# Editing a nanobody against a DUF1871 family protein

## The starting design

The starting design was a nanobody (VHH) modelled against a DUF1871 family protein from Acidobacteriota, where it lay across several loops and the adjoining helices. The target sequence may cover only one domain of that protein.

Target sequence: MMDKGESRQIRVQIRHVLLDVWDPIGVKDVPNAQDEYDSYIGRVYELLMGNSPDRELAEYLFAVVRDDMGLDGAKISDMNATVKALREIQIIPVDSN

Starting nanobody: QVQLVESGGGLVQAGGSLRLSCAASGFIVNVNYMAWYRQAPGKEREWVAAINIKRDRTRYADSVKGRFTISRDNAKNTVYLQMNSLKPEDTAVYYCNVREYTGAGGVEQYWGQGTQVTVSA

The predicted pose of the binder on its target:
Amino acid sequence: MMDKGESRQIRVQIRHVLLDVWDPIGVKDVPNAQDEYDSYIGRVYELLMGNSPDRELAEYLFAVVRDDMGLDGAKISDMNATVKALREIQIIPVDSN
Amino acid sequence: QVQLVESGGGLVQAGGSLRLSCAASGFIVNVNYMAWYRQAPGKEREWVAAINIKRDRTRYADSVKGRFTISRDNAKNTVYLQMNSLKPEDTAVYYCNVREYTGAGGVEQYWGQGTQVTVSA
């Protein structure tokens, strides 16, 4: 079972991946826009903790880019680097049982 | 080539209003983020306002919130900044910024030449 401290630690790492690796709007270097992708953290967290397949995570990120951000010409394969980085997040629960 | 042209700047007394326009010309395909920045003499360029076009969501720097309103006209590739209750500290060159998604995690930025806003006490 995941406590709130562990959940927050993971969500902070997700935020960093979304800003540093994904960043389809290009705001990683804009100080006033570091929260630009925060509304997507919750669903990414759910998919990671639910042990969803890589394709499902890629499909979600792709849908956000195409539908929420309106960036036509995005491809699902554009999400692969971000999915890989998200899977590398260290999930070290305080009490995993 | 992509070009951004700002207009609507000028000299105005404190408490007054101005409306800035930024018109985009040329080839811009995947734009979801249009913004205004400003730069006062001797200072770094700072972000002022932005609009997420698809979500119709606006964001403002704290120093302008409640006084400035960003809007857009997608049919004309134009973004506006309505500036009310202007203060001398709003004096700056105002720049339009557009960010275009180019795929594979790449984003290209376009900037206008700027329009001067001067607010006298």

All structures and changes in binding were computed, and none was measured at the bench. Residues are numbered sequentially along each chain, not by an antibody scheme.

In CDR1, binder N30 and N32 lay against target L71 and hydrogen-bonded to the nearby backbone, while binder Y33 rested on target I25 and V27. In CDR2, K54 lay along target D68, M69 and G70. Its neighbours formed salt bridges: R55 with target D68, R57 with target E36, and R59 with target D35 and E36. In CDR3, R99 paired with target D29, and Y101 sat among target P24, L71 and A74. Framework W47 touched the target's own N32.

## Trial 1: N32→A

Binder N32→A seemed not to matter for predicted binding, so the starting design remained the current lead. The CDR1 asparagine had touched target L71 and hydrogen-bonded to the backbone of target M69. Alanine gave up that bond but lay against both target I25 and L71, perhaps an even trade of polar for nonpolar contact.

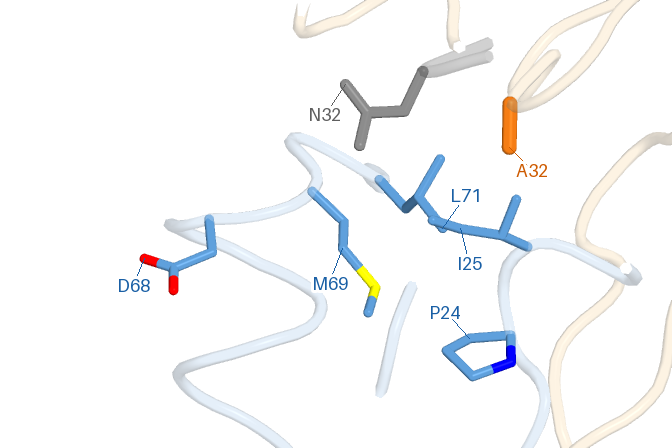
Binder N32→A near target I25, M69 and L71, with the old side chain gray, the new one orange and target residues blue. Throughout, dashed lines are the polar contacts of just the one model drawn; the text follows the consensus of the predictions, so the two can differ.

## Trial 2: Y33→R

Versus the current lead, Y33→R was predicted to bind far worse, and it was dropped. The CDR1 tyrosine had covered target I25 and V27. The variant could not be placed reliably on the target, leaving no new contacts to interpret, but a charged side chain plausibly suited this hydrophobic patch poorly.

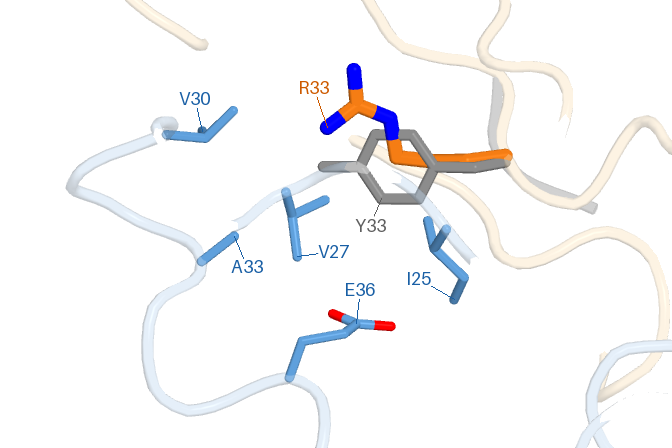
Y33→R, with the variant laid onto the earlier design's pose, near target I25, V27 and V30.

## Trial 3: N52→W

N52→W, when placed in the current lead, left modelled binding about where it was and was not kept. The CDR2 asparagine had only grazed target I25 and E36. Tryptophan made fuller contact with both, but binder K54 came away from target M69, which may have offset the gain.

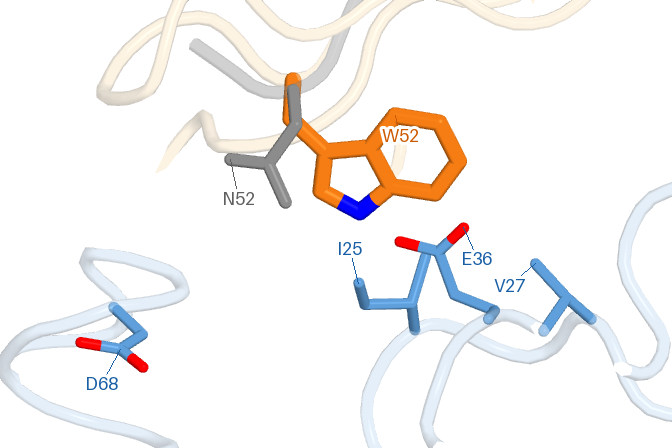
N52→W beside target I25, V27, E36 and D68.

## Trial 4: R55→W

The binder with R55→W was predicted to outbind the current lead by a wide margin and took its place. In CDR2, a salt bridge to target D68 gave way to a ring resting against the same residue. Binder N32 gained contact with target I25, while binder Y101 lost its hydrogen bond to target D78. The broad ring may have seated the loops better than the flexible arginine, although these contacts hardly explained the size of the gain.

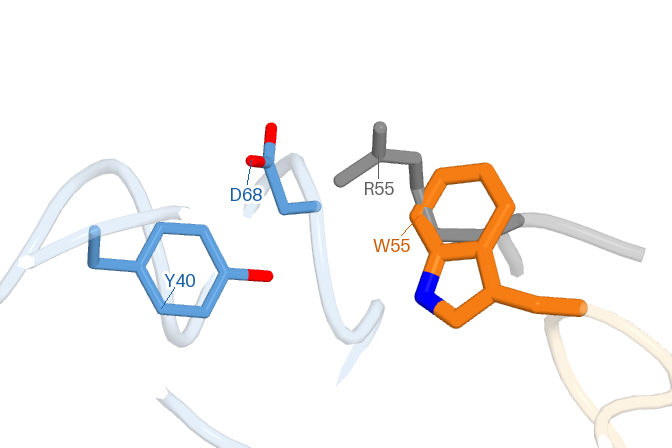
R55→W beside target Y40 and D68.

## Trial 5: N32→A

With W55 now in place, the computed grip of the binder N32→A variant loosened sharply, and the asparagine stayed. As before, alanine touched target I25 and L71 and gave up the bond to the target M69 backbone. New hydrogen bonds joined binder D62 to target N32 and binder Y101 to target D78. The contacts did not explain why a once neutral edit had become costly, but its effect evidently depended on the rest of the binder.

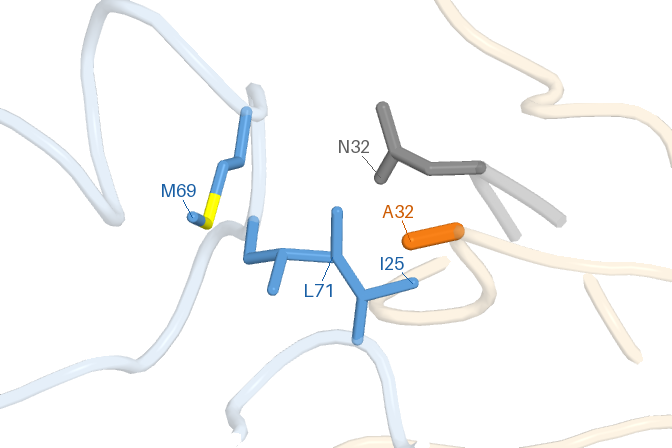
Binder N32→A among target I25, M69 and L71.

## Trial 6: K54→H

With K54→H, binding was expected to be poorer, and the edit was set aside. In the current lead, this CDR2 lysine only brushed target D67, D68 and M69. Histidine hydrogen-bonded to the target D68 backbone and pressed against target M69 and G70. Meanwhile binder N30 lost its packing against target D72 and gained a bond to the target G73 backbone. Closer contact here may have disturbed the way CDR1 held the same stretch.

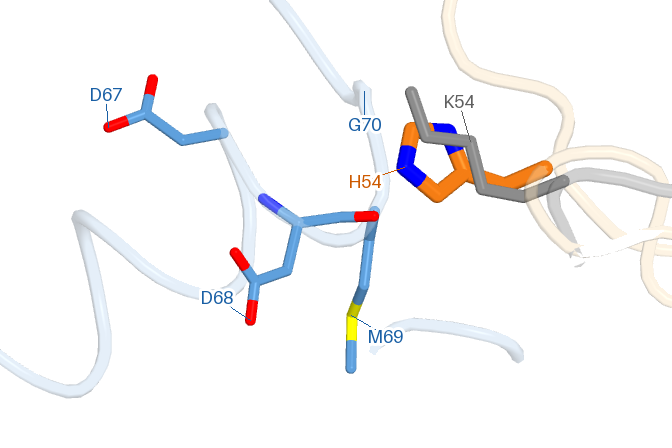
K54→H along target D67, D68, M69 and G70.

## Trial 7: K54→I

K54→I seemed to hurt predicted binding, so lysine was retained. Isoleucine replaced the lysine's light touch with nonpolar contact to target I25 and M69, but binder N32 lost its hydrogen bond to the target M69 backbone. As with histidine, added contact at this position appeared to come at a cost to CDR1.

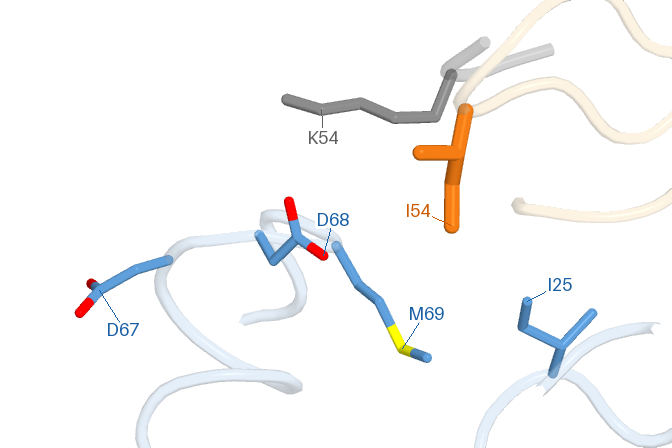
K54→I near target I25, D68 and M69.

## Trial 8: G105→S

Versus the current lead, G105→S was modelled to bind about equally well and was not carried forward. The CDR3 glycine had scarcely reached target D78, and serine found no consistent partner. The position probably lay too near the edge of the interface for a small polar group to matter.

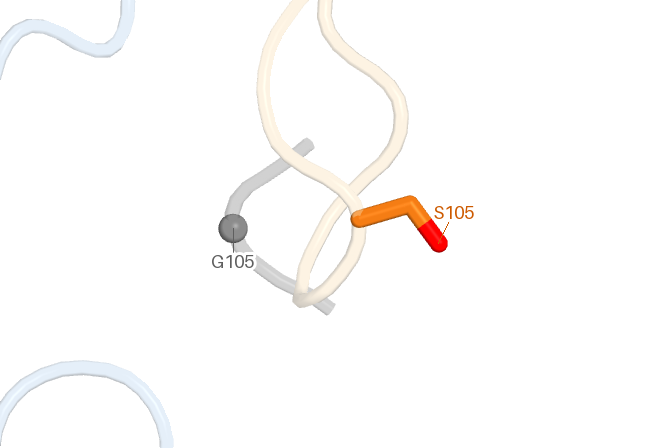
G105→S, with the old binder laid onto the new pose and no target residue close enough to be drawn.

## Trial 9: N30→S

Placing N30→S in the current lead caused a large unfavorable shift in predicted binding, and the edit was dropped. The CDR1 asparagine had fitted against target L71 and D72 and hydrogen-bonded to the latter's backbone. Serine only skimmed both, probably being too short to make that bond. Binder N32 also lost contact with target I25, as did binder Y101 with target V65. New bonds from binder K54 to the target D67 backbone and from binder Y101 to target D78 apparently did not compensate.

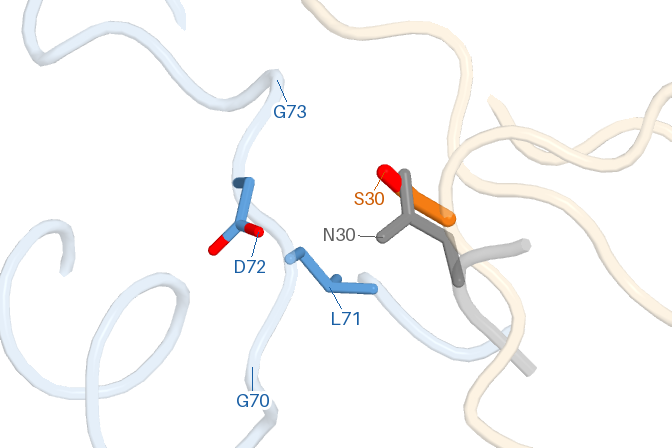
N30→S beside target G70, L71, D72 and G73.

## Trial 10: N30→Y

The binder with N30→Y fell far short of the current lead in computed binding and was discarded. Tyrosine lay against target D72 and G73 but lacked the asparagine's backbone bond and its contact with target L71. Binder Y101 again left target V65 and bonded to target D78. The losses with both a smaller and a larger residue suggested that this loop called for the particular reach of the asparagine amide.

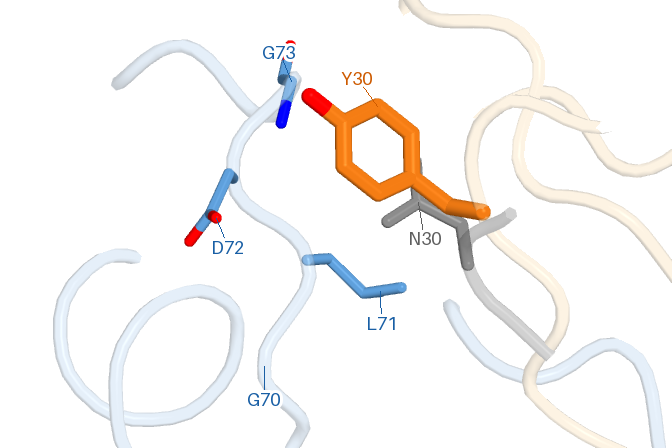
N30→Y beside target G70, L71, D72 and G73.

## Trial 11: Y33→L

The predicted grip of the Y33→L variant tightened, and it became the current lead, carrying W55 with it. Where tyrosine had touched target I25 and V27, leucine touched only V27, and binder N30 lost contact with target L71. These thinner contacts did not account for the gain. Taken with the arginine result, it suggested that this CDR1 position preferred a hydrophobic side chain and did not need a ring.

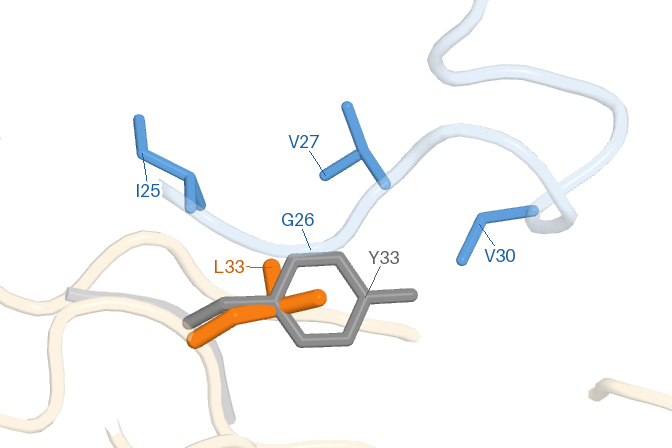
Y33→L near target I25, G26, V27 and V30.

## Trial 12: N32→A/N52→I

With N32→A/N52→I in the binder, binding was expected to be better, and both edits joined L33 and W55 in the current lead. In CDR1, alanine kept the contacts with target I25 and L71 but lost the bond to the target M69 backbone. In CDR2, isoleucine exchanged a hydrogen bond to target E36 for packing against target I25 and E36.

Binder N30, K54 and R57 gained contact with target L71, M69 and E36, respectively, while binder L33 left target V27. The two nonpolar residues may have formed a better surface around target I25. Neither was tried alone in this background, so neither could be credited separately.

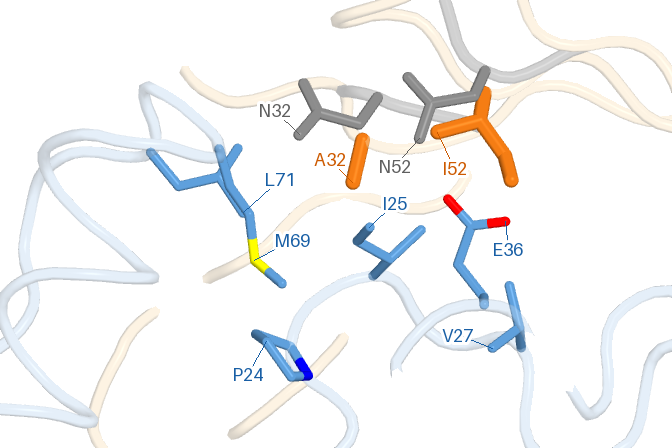
Binder N32→A/N52→I around target I25, E36, M69 and L71.

## Trial 13: A32→N/K54→Y

A32→N/K54→Y seemed to hurt modelled binding severely, and neither edit was kept. The restored CDR1 asparagine still touched target I25 and L71, but bonded to the backbone of target P24 rather than its former partner, M69. In CDR2, tyrosine spread beyond the lysine's contact with target M69 to D68 and G70, and bonded to the target D67 backbone. Binder W55 gained a bond to the target D68 backbone. The added contacts did not explain the loss, which could not be assigned to either edit.

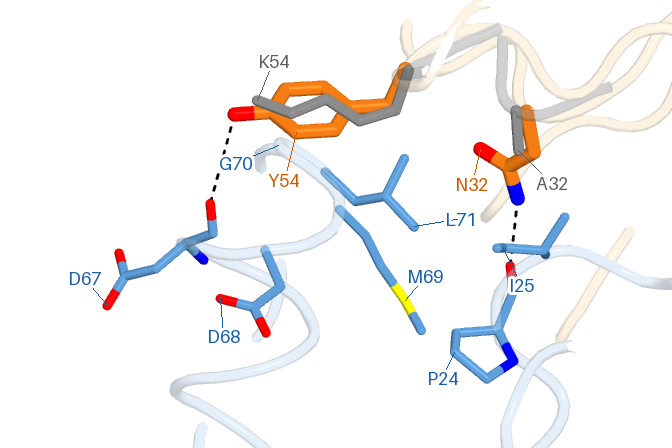
A32→N/K54→Y near target P24, I25 and the stretch from D67 to L71.

## Trial 14: I52→F

Versus the current lead, I52→F was predicted to bind worse, so isoleucine stayed. Phenylalanine kept the CDR2 contacts with target I25 and E36 and extended to target V27 and A33, but binder R57 no longer lay against target E36. The ring may have crowded its neighbour. Tryptophan had been neutral here in the starting design, so bulk appeared to offer no benefit, with a cost that depended on the surroundings.

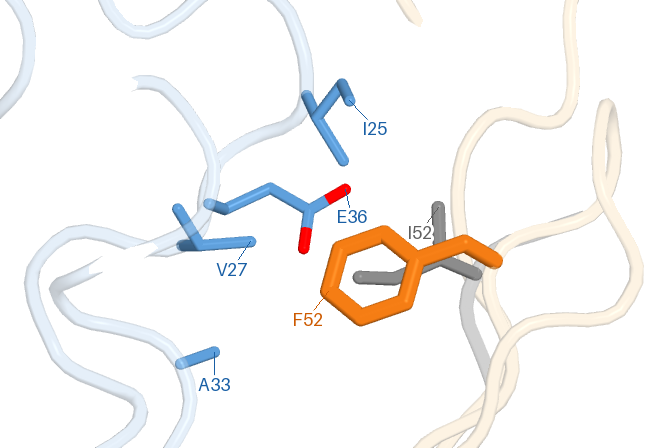
I52→F among target I25, V27, A33 and E36.

## Trial 15: R59→K

R59→K, when placed in the current lead, left computed binding essentially unchanged and was not adopted. The CDR2 arginine had formed salt bridges with target D35 and E36, touched target A33 and bonded to the backbone of target N32. Lysine kept only the D35 bridge and the A33 contact, and binder D62 lost its bond to target N32. A positive charge near target D35 may have been sufficient.

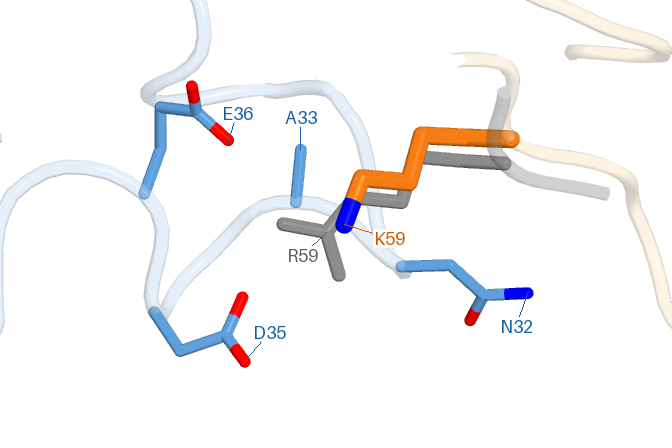
R59→K beside target N32, A33, D35 and E36.

## Trial 16: A104→K

The binder with A104→K roughly matched the current lead in predicted binding, and alanine was retained. This CDR3 residue had hydrogen-bonded to target D78 through its backbone. Lysine made only glancing contact there and formed no salt bridge, while binder D62 again lost its bond to target N32. Neither bond appeared essential.

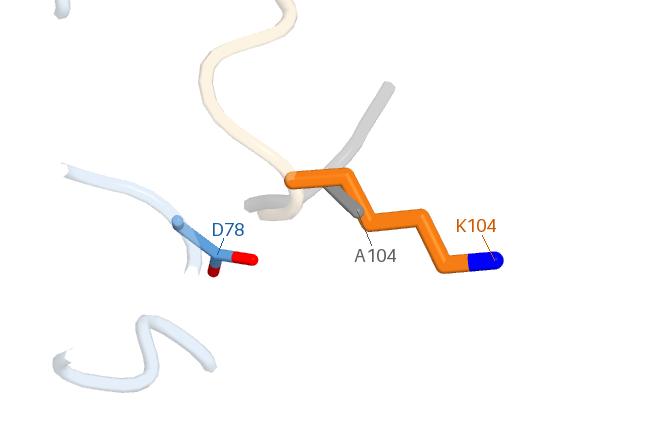
A104→K beside target D78.

## Trial 17: Y101→F

The modelled grip of the Y101→F variant neither tightened nor loosened, so the current lead stood. Phenylalanine nestled among target P24, V65, L71 and A74 just as tyrosine had. This CDR3 position therefore seemed to work through its ring, with the hydroxyl adding little on so nonpolar a surface.

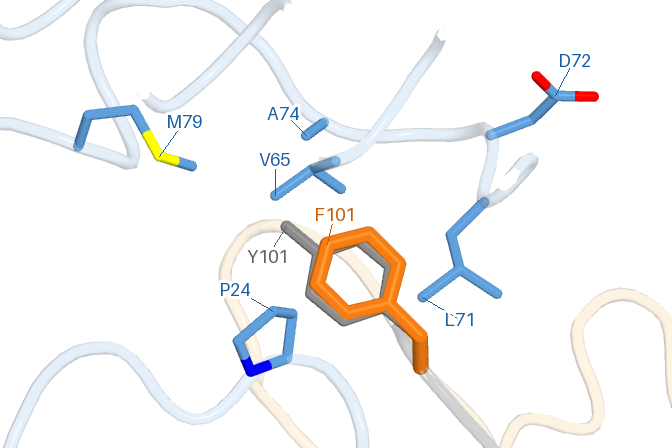
Y101→F among target P24, V65, L71 and A74.

## Trial 18: K54→F

With K54→F, binding was expected to be poorer, and lysine again stayed. Phenylalanine widened the CDR2 contact from target M69 to include D68 and G70. Binder W55 gained a bond to the target D68 backbone, while binder R59 lost contact with target A33. Like histidine and isoleucine, it added local contact while another part of the interface gave way, possibly through a small shift in the pose.

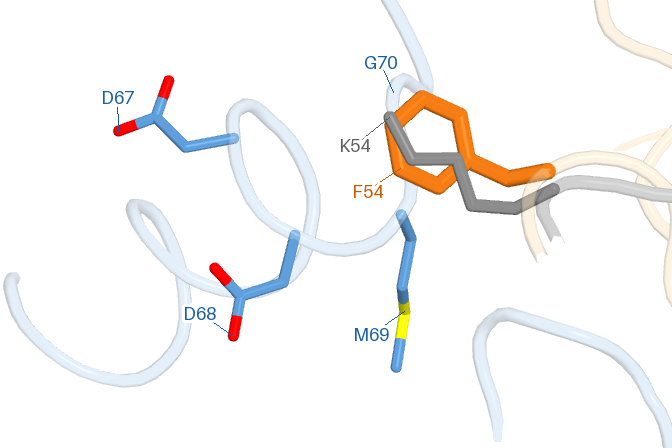
K54→F along target D67, D68, M69 and G70.

## Trial 19: R99→D

R99→D seemed to hurt predicted binding greatly and was dropped. The CDR3 arginine had formed a salt bridge with target D29, and had lain against target G26 while bonding to its backbone. Aspartate only brushed target I25 and G26, and binder A104 lost its backbone bond to target D78. Shortening the side chain and reversing its charge probably removed an anchor and may have added repulsion from target D29.

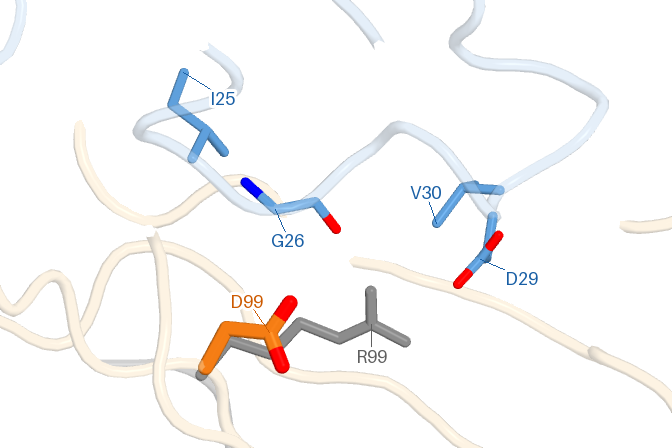
R99→D near target I25, G26, D29 and V30.

## The final design

The best design overall was the one from trial 12, carrying N32→A/Y33→L/N52→I/R55→W. It was predicted to bind far better than the starting nanobody, and its interface was modelled with confidence.

Final nanobody: QVQLVESGGGLVQAGGSLRLSCAASGFIVNVALMAWYRQAPGKEREWVAAIIIKWDRTRYADSVKGRFTISRDNAKNTVYLQMNSLKPEDTAVYYCNVREYTGAGGVEQYWGQGTQVTVSA

In the final model, all four edited residues touched target I25, including L33 and W55, which had rested on other target residues when first introduced. Binder framework residues extended the interface, with W47 against target V30, P31 and N32, and both D62 and the backbone of Y60 hydrogen-bonded to target N32.

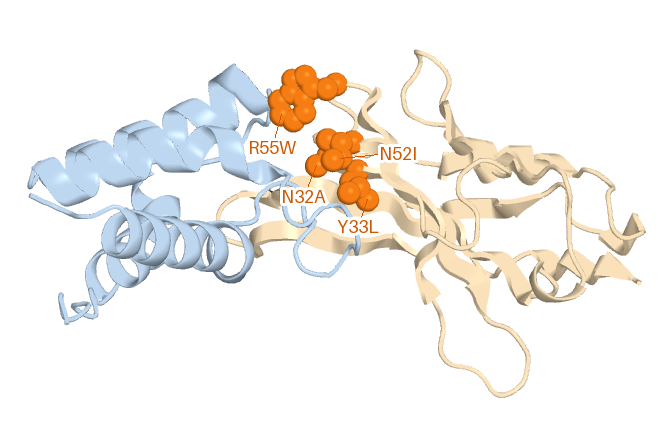
The whole final complex, with the target pale blue, the binder pale orange and the side chains that differ from the start as orange spheres.

## What this target wants from a binder

The predictions favored a nonpolar cluster around target I25: tryptophan at binder position 55, leucine at 33, and alanine at 32 together with isoleucine at 52. Tryptophan gave the largest single gain. The alanine was favored only as part of that pair, having been neutral or very costly alone in earlier backgrounds.

Around this cluster, the predictions favored keeping binder N30 for the backbone of target D72 and binder R99 for target D29 and G26. Either tyrosine or phenylalanine served at binder position 101, and either arginine or lysine at 59. Lysine remained the best residue tried at 54, while the edits at 104 and 105 made little difference.

They disfavored arginine at binder position 33, aspartate at 99, serine or tyrosine at 30, phenylalanine in place of isoleucine at 52, and ring-bearing or branched replacements at 54. Several of those edits added contacts yet weakened predicted binding, so a new contact was best judged alongside what changed elsewhere in the interface.